# Edits to a minibinder against a Megavirus phage protein

Target, a phage protein from Megavirus (possibly one domain): MSLIKKLTPAQKKIFDDFENTTQEQLNAMSPIEYRCWADKYREFHDQHFPNSCICLPRQRSAEEILQRKSEDREFHKFHFQRAVEMALHDALASDSCFTIEDFMKKFNTRLNENL

Starting minibinder: MADDFKITAREFLEAIREVKRKRERGEEMSPLEQEAAELAEELEDLLDEYGGGDEEEEMEVFRNLLQVLAGIIRERREARQ

In silico complex, binder last:
């Protein structure tokens, strides 16, 4: 279900280059570079897909990038700490002796439960 | 390199609490207790690092911390003979 079939091989490469631009690449552009990229992509789209709406990917602000990284770090730290607590709770409940390797195995199991 | 030394969860928790208490109060720590505190701080720093931490390094520091804590427990058992 794609108007892409009507593109020549050269046009398909141009389309693929736009579509394969990553979020990281977009965020690295200056505002002027992004505007040029976006204008060229919109022109290509309007020429070849005139009855279709286009939703161009946006640049993310430095604040948005930092907020996502901070959230990812807090999530990772929380799960690491929780996995330690759960492994300790398991050891207390069994009331048995264990080696450090035994504990590491239980910790790794708990850490990977969300995968 | 593998250590077959066995500990209990109670001993483990007590060692952790004692190192934490000594650090908070500025009390003198043994060489192993000082090393445990430094590894715990290093682990905290790795977990807090921007740009995604090195998970292999996190695991290695955590393993070393556990081994040092086991060493503290070993010393306590020997001192109670």
């Amino acid at each position: 279900m794609s108007l892409i079939k009507k593109l020549t091989p050269a046009q398909k490469k141009i389309f693929d280059d736009f579509e394969n631009t990553t979020q990281e690449q977009l965020n690295a552009m200056s505002p002027i570079e992004y505007r040029c990229w976006a204008d060229k992509y919109r022109e290509f789209h309007d020429q070849h897909f005139p009855n279709s709406c286009i939703c161009l990917p946006r640049q993310r602000s430095a604040e948005e990038i930092l907020q996502r990284k901070s959230e990812d770090r807090e999530f990772h730290k929380f799960h690491f700490q929780r996995a330690v607590e759960m492994a300790l709770h398991d050891a207390l409940a069994s009331d048995s002796c264990f080696t450090i390797e035994d504990f590491m195995k239980k910790f790794n199991t708990r850490l990977n439960e969300n995968l | 390199m593998a250590d077959d030394f066995k500990i209990t969860a109670r001993e483990f928790l007590e060692a952790i609490r004692e190192v934490k208490r000594k650090r908070e109060r500025g009390e003198e720590m043994s060489p192993l207790e000082q090393e445990a505190a430094e590894l715990a701080e290093e682990l905290e720093d790795l977990l807090d690092e921007y740009g995604g931490g090195d998970e292999e390094e996190e695991m290695e520091v955590f393993r070393n911390l556990l081994q040092v804590l086991a060493g503290i427990i070993r010393e306590r058992r020997e001192a109670r003979q």

All structures and binding changes were computed predictions rather than measurements.

## Thr8 to Leu, Leu66 to Met

Binder loop residue Thr8 grazed target Ser96, Cys97 and Phe98, while Leu66 (helix 3) packed against target Ile100, Phe103 and Met104. With these edits, the target was predicted to find the binder a far looser partner. No reliable pose emerged to explain the loss, and both edits were dropped.

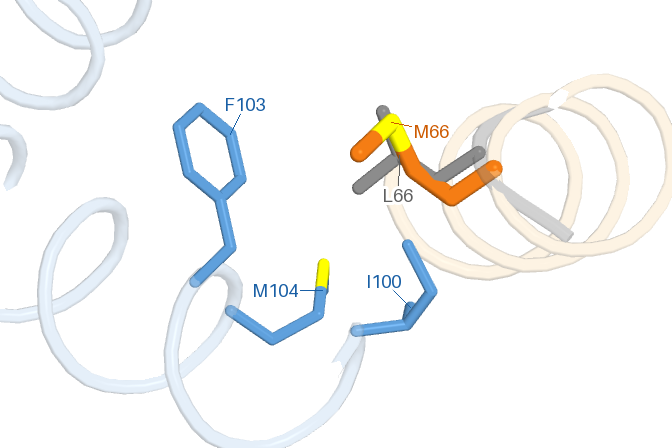
Leu66 to Met, overlaid on the earlier pose (old side chain gray, new orange), with target Ile100, Phe103 and Met104 (blue). Only one of the repeated predictions is pictured each time, with dashes for its possible hydrogen bonds; the text goes by what most predictions agree on, which may be fewer bonds.

## Ala9 to Gly, Phe12 to Leu

In binder helix 1, Ala9 contacted target Ala91 and Leu92, and Phe12 contacted target Leu88 and Phe103. When these edits were introduced, predicted binding improved, and the candidate became the running best. Leu12 kept both partners, whereas Gly9 made only glancing contact. The smaller pair may have fitted this hydrophobic surface more comfortably.

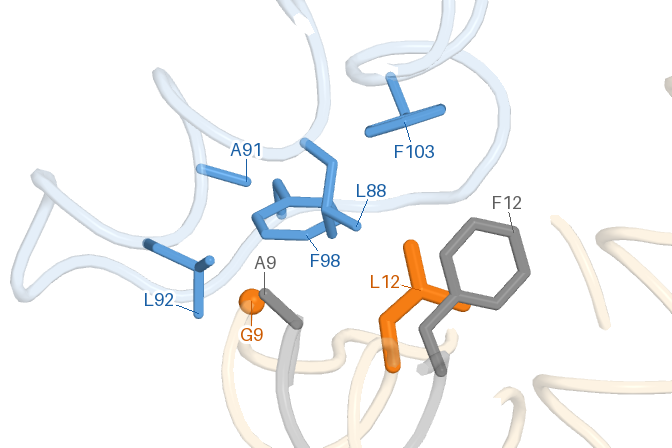
Ala9 to Gly and Phe12 to Leu, with target Leu88, Ala91, Leu92 and Phe103.

## Ile7 to Val, Asp48 to Tyr

Binder loop residue Ile7 held target Phe98 through packing and a backbone hydrogen bond. Asp48 (helix 2) formed a backbone hydrogen bond to target Arg73 and a salt bridge with target Lys77. Relative to the running best, the edits hardly altered the modelled association and were not kept. Val7 preserved both interactions; Tyr48 traded its polar contacts for packing on Lys77, which perhaps compensated.

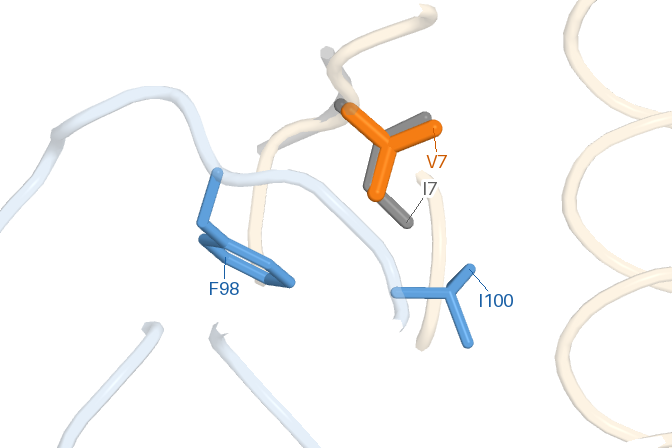
Ile7 to Val, with target Phe98 and Ile100.

## Asp4 to Tyr, Leu12 to Lys, Gly51 to Lys

Binder Asp4 (loop) and Gly51 (helix 2) brushed target Thr99 and Arg73, respectively; Leu12 lay against target Leu88 and Phe103. The candidate was predicted to be a much looser partner and was discarded. Tyr4 packed on Thr99 and Lys51 found no steady partner. Lys12 lost Phe103, and the loop lost its backbone bond to target Phe98. Charge in a hydrophobic patch was a plausible cause, though not isolated.

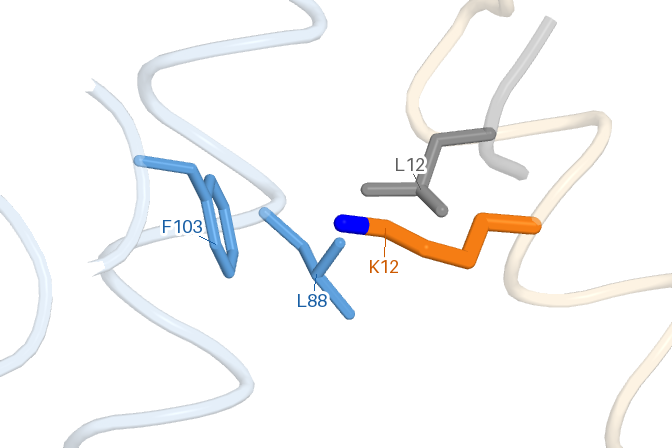
Leu12 to Lys, with target Leu88 and Phe103.

## Ile7 to Leu, Tyr50 to Phe, Ala70 to Ser

Binder Ile7 engaged target Phe98, Tyr50 (helix 2) skimmed target Arg73, and Ala70 (helix 3) met target Ile100. When these edits were introduced, computed binding was essentially unchanged, and the running best stood. Leu7 kept the backbone bond and added Ile100, which Ser70 still touched; Phe50 grazed target Leu66. These conservative exchanges apparently preserved the packing.

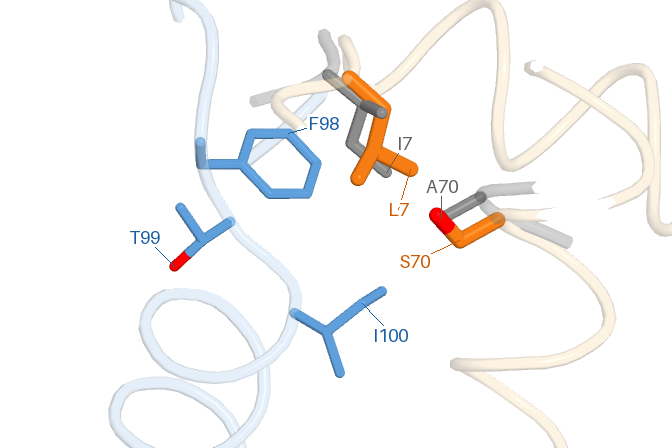
Ile7 to Leu and Ala70 to Ser, with target Phe98, Thr99 and Ile100.

## Lys6 to Val, Tyr50 to Gln, Phe62 to Val

Binder loop residue Lys6 lay along target Cys97, Phe98 and Thr99, and Tyr50 brushed target Arg73. Phe62 (helix 3) sat among target Phe80, Val84, Met104 and Phe107. The edits left the predicted association about level and were dropped. Gln50 still brushed Arg73, Val6 lost Thr99, and Val62 lost Val84. New packing elsewhere, including binder Leu12 on target Phe98, may have compensated.

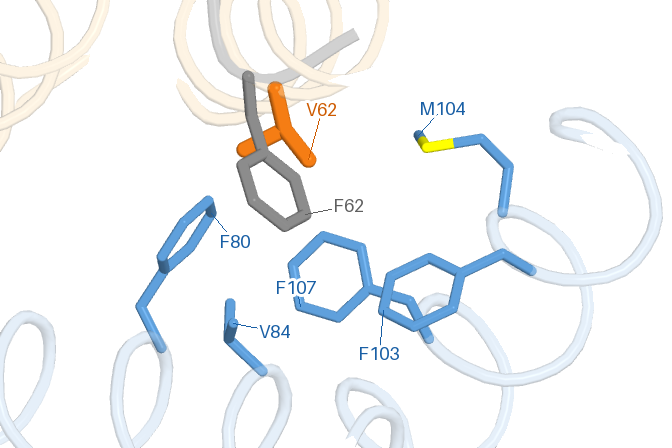
Phe62 to Val, with target Phe80, Val84, Met104 and Phe107.

## Phe62 to Leu, Leu66 to His

Binder Phe62 and Leu66 covered adjoining hydrophobic patches that shared target Met104. The target was predicted to find this candidate a comparable partner, and the running best remained. Leu62 retained all four contacts, while His66 kept target Ile100 and Phe103 but lost Met104. An aromatic ring at position 62 thus seemed dispensable.

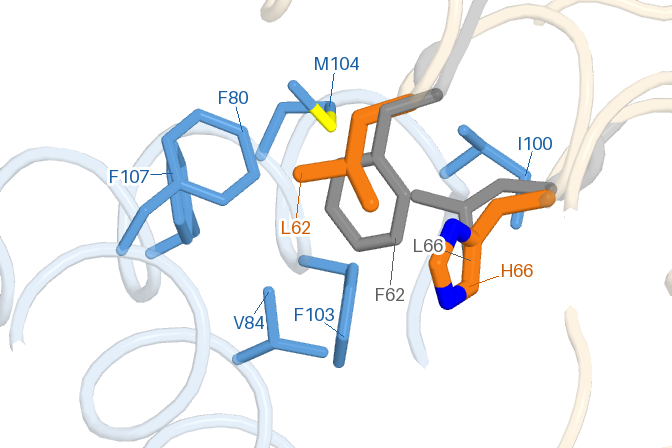
Phe62 to Leu and Leu66 to His, with target Phe80, Ile100, Phe103 and Met104.

## Gly52 to Ile, Glu58 to Gln, Met59 to Lys

Binder Gly52 (helix 2) grazed target Arg73. In helix 3, Glu58 hydrogen-bonded to target His76 and Met59 rested on target Phe107. When these edits were introduced, predicted binding improved, and all were carried forward. Gln58 kept its bond and added target Phe80, Lys59 hydrogen-bonded to target Asn108, and Ile52 had no stable contact. Binder Phe62 also reached target Phe103. The added bond and packing probably helped, although no edit was tested alone.

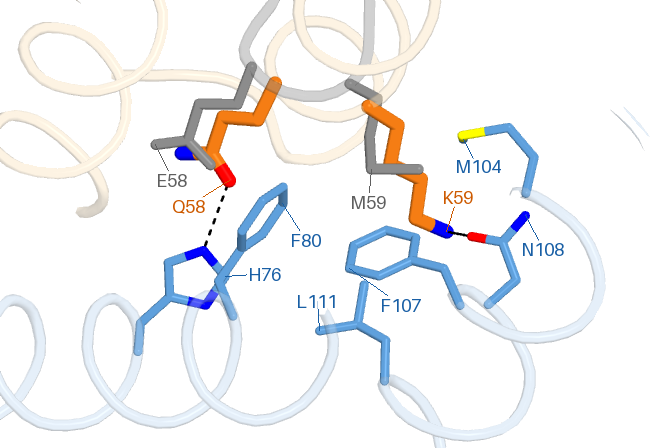
Met59 to Lys and Glu58 to Gln, with target His76, Phe80, Phe107 and Asn108.

## Phe5 to Leu, Ile7 to Val

In the binder loop, Phe5 lightly touched target Phe98, Thr99 and Ile100, and Ile7 bonded to Phe98. Relative to the running best, the edits scarcely changed the computed association and were not retained. Both replacements reproduced the earlier contacts, consistent with a backbone bond that accommodated similar side chains.

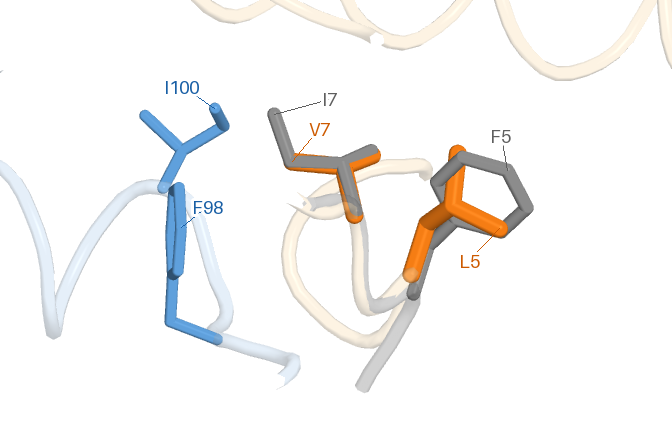
Ile7 to Val and Phe5 to Leu, with target Phe98 and Ile100.

## Leu12 to Arg, Leu43 to Asn, Arg63 to His

Binder Leu12 contacted target Leu88 and Phe103, and Leu43 (helix 2) contacted target Phe80. Arg63 (helix 3) formed a salt bridge with target Glu101 and lay against target Met104. The candidate was modelled as a far looser partner and was rejected. No dependable pose was obtained. Replacing two leucines with charged or polar residues may have disrupted hydrophobic packing, and histidine was unlikely to sustain the salt bridge.

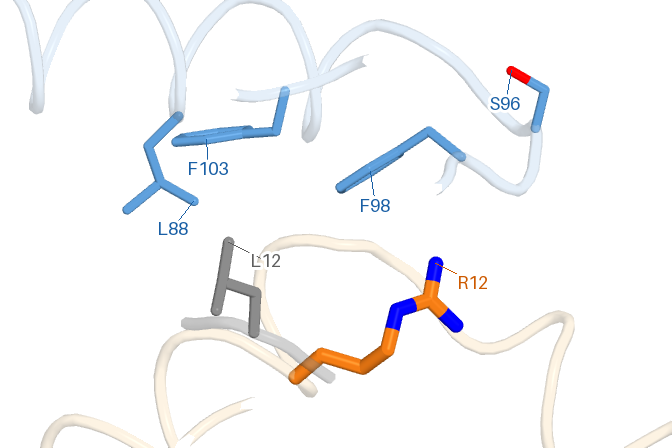
Leu12 to Arg, overlaid on the earlier pose, with target Leu88, Phe98 and Phe103.

## Ile7 to Val, Leu13 to Tyr

Binder Ile7 paired with target Phe98, and Leu13 (helix 1) packed against target Leu88 and Leu92. When these edits were introduced, predicted binding stayed much the same, and neither was kept. Val7 maintained its interactions, while Tyr13 held only Leu92, suggesting that its Leu88 contact was expendable.

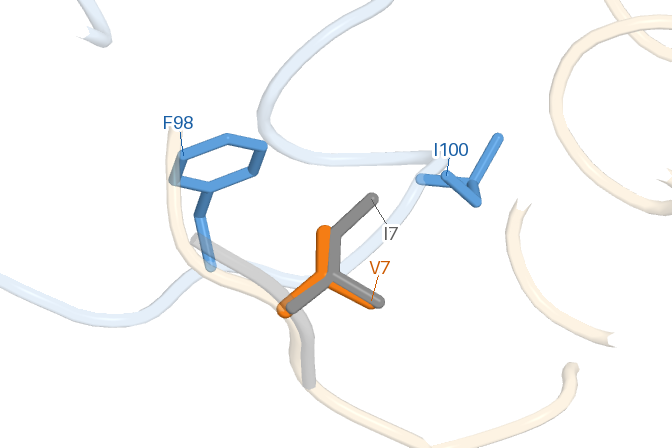
Ile7 to Val, with target Phe98 and Ile100.

## Tyr50 to Gly, Gly51 to Pro

Binder Tyr50 leaned on target Arg73, while Gly51 had no consistent contact. The edits made little difference to the modelled association and were set aside. Gly50 hydrogen-bonded to Arg73 through its backbone, Pro51 grazed it, and binder Ile52 gained target Asp72 and Arg73, possibly offsetting the lost ring.

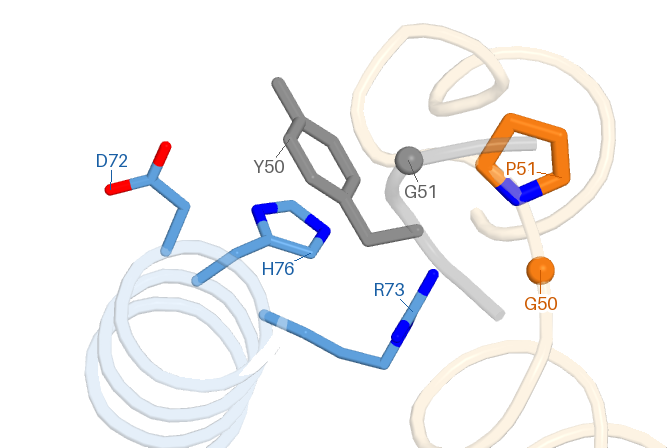
Tyr50 to Gly and Gly51 to Pro, with target Asp72, Arg73 and His76.

## Glu55 to Leu, Gln58 to Glu

In binder helix 3, Glu55 packed against target His76, while Gln58 hydrogen-bonded to it and touched target Phe80. The target was predicted to find the candidate an essentially unchanged partner, and the running best stood. Leu55 shifted to target Phe80 and Leu111. Glu58 kept both partners, suggesting that acid or amide could serve there.

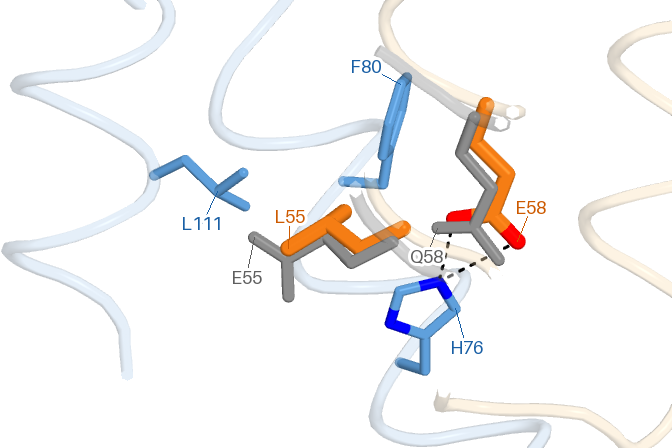
Gln58 to Glu and Glu55 to Leu, with target His76, Phe80 and Leu111.

## Glu44 to Asn, Glu49 to Gly

In binder helix 2, Glu44 and Glu49 skimmed target Lys77 and Arg73, respectively. When these edits were introduced, computed binding hardly moved, and neither was adopted. Asn44 lacked steady contact and Gly49 remained marginal, so these peripheral charges probably contributed little.

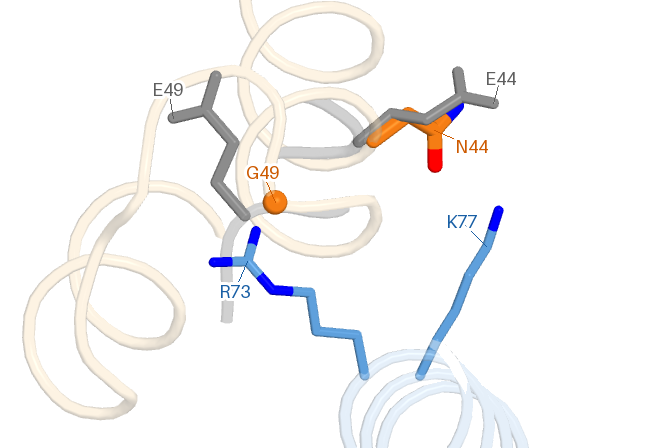
Glu49 to Gly and Glu44 to Asn, with target Arg73 and Lys77.

## Phe5 to Tyr, Leu43 to Glu

Binder Phe5 brushed target Phe98, Thr99 and Ile100, and Leu43 rested on target Phe80. Relative to the running best, the edits left the predicted association similar and were dropped. Tyr5 stayed peripheral, and Glu43 still met Phe80, presumably through its methylene groups. Binder Phe62 lost Phe80, while binder Glu44 gained a salt bridge with target Lys77.

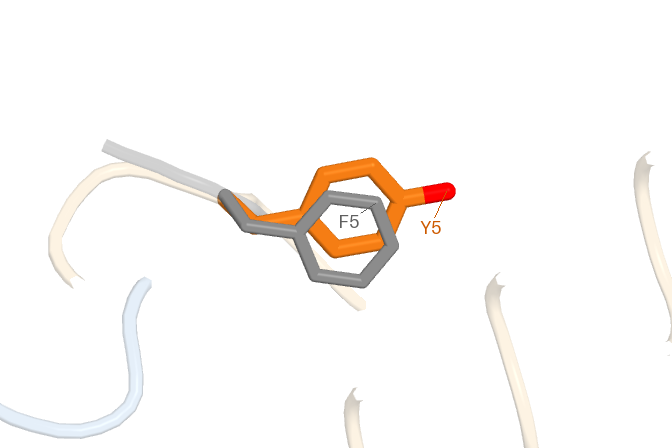
Phe5 to Tyr, with no target residue near enough to draw.

## Leu13 to Tyr, Arg63 to Tyr, Leu66 to Met

Binder Leu13 touched target Leu88 and Leu92, Arg63 engaged target Glu101 and Met104, and Leu66 covered target Ile100, Phe103 and Met104. The candidate was predicted to be a similar partner and was not kept. Tyr13 lost Leu88 and Met66 lost Met104. Tyr63 hydrogen-bonded to Glu101 and packed against Ile100 and Met104, perhaps standing in for the salt bridge. Tolerance of Met66 here suggested that the first candidate's loss involved Leu8 or the differing sequence context.

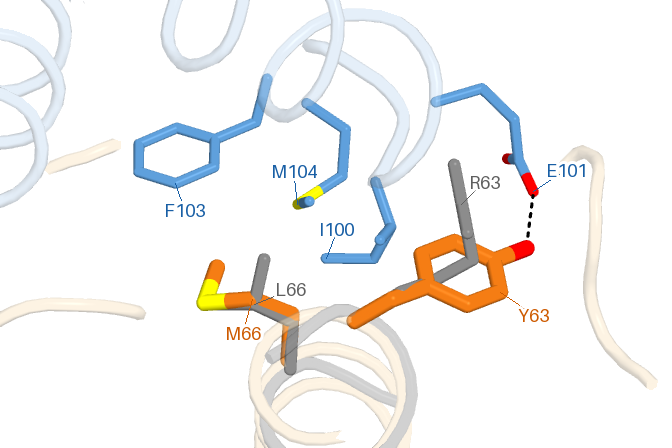
Arg63 to Tyr and Leu66 to Met, with target Ile100, Glu101, Phe103 and Met104.

## The overall best design

The overall best carried Ala9 to Gly, Phe12 to Leu, Gly52 to Ile, Glu58 to Gln and Met59 to Lys. It had a confidently modelled interface and was predicted to bind better than the start.

Final sequence: MADDFKITGRELLEAIREVKRKRERGEEMSPLEQEAAELAEELEDLLDEYGIGDEEEQKEVFRNLLQVLAGIIRERREARQ

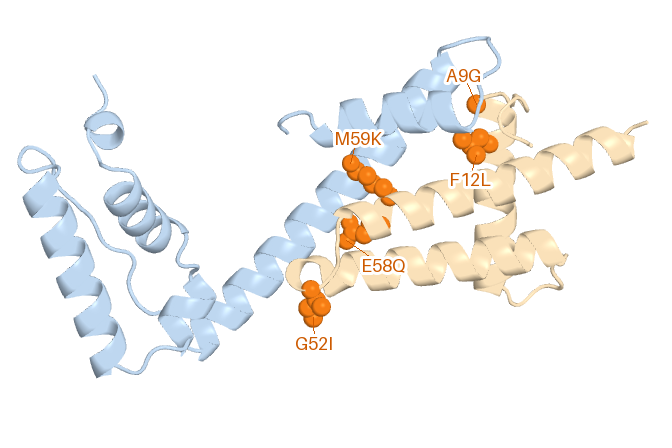
The final complex, with the target pale blue, the binder pale orange and changed side chains as orange spheres.

The predictions favored nonpolar coverage of target Phe80, Leu88, Ile100, Phe103 and Met104, chiefly by binder positions 12, 62 and 66. Leucine suited position 12 alongside Gly9; in the combinations tried, 62 accepted Phe, Leu or Val, and 66 accepted Leu, His or, in one context, Met. They also favored an aliphatic residue at binder position 7 with its backbone bonded to target Phe98, and hydrogen-bonding side chains at 58, 59 and 63 facing target His76, Asn108 and Glu101. Contacts from binder helix 2 were more forgiving. Lys or Arg at binder position 12, and possibly Leu at 8, appeared best avoided, although each was tested only alongside other edits.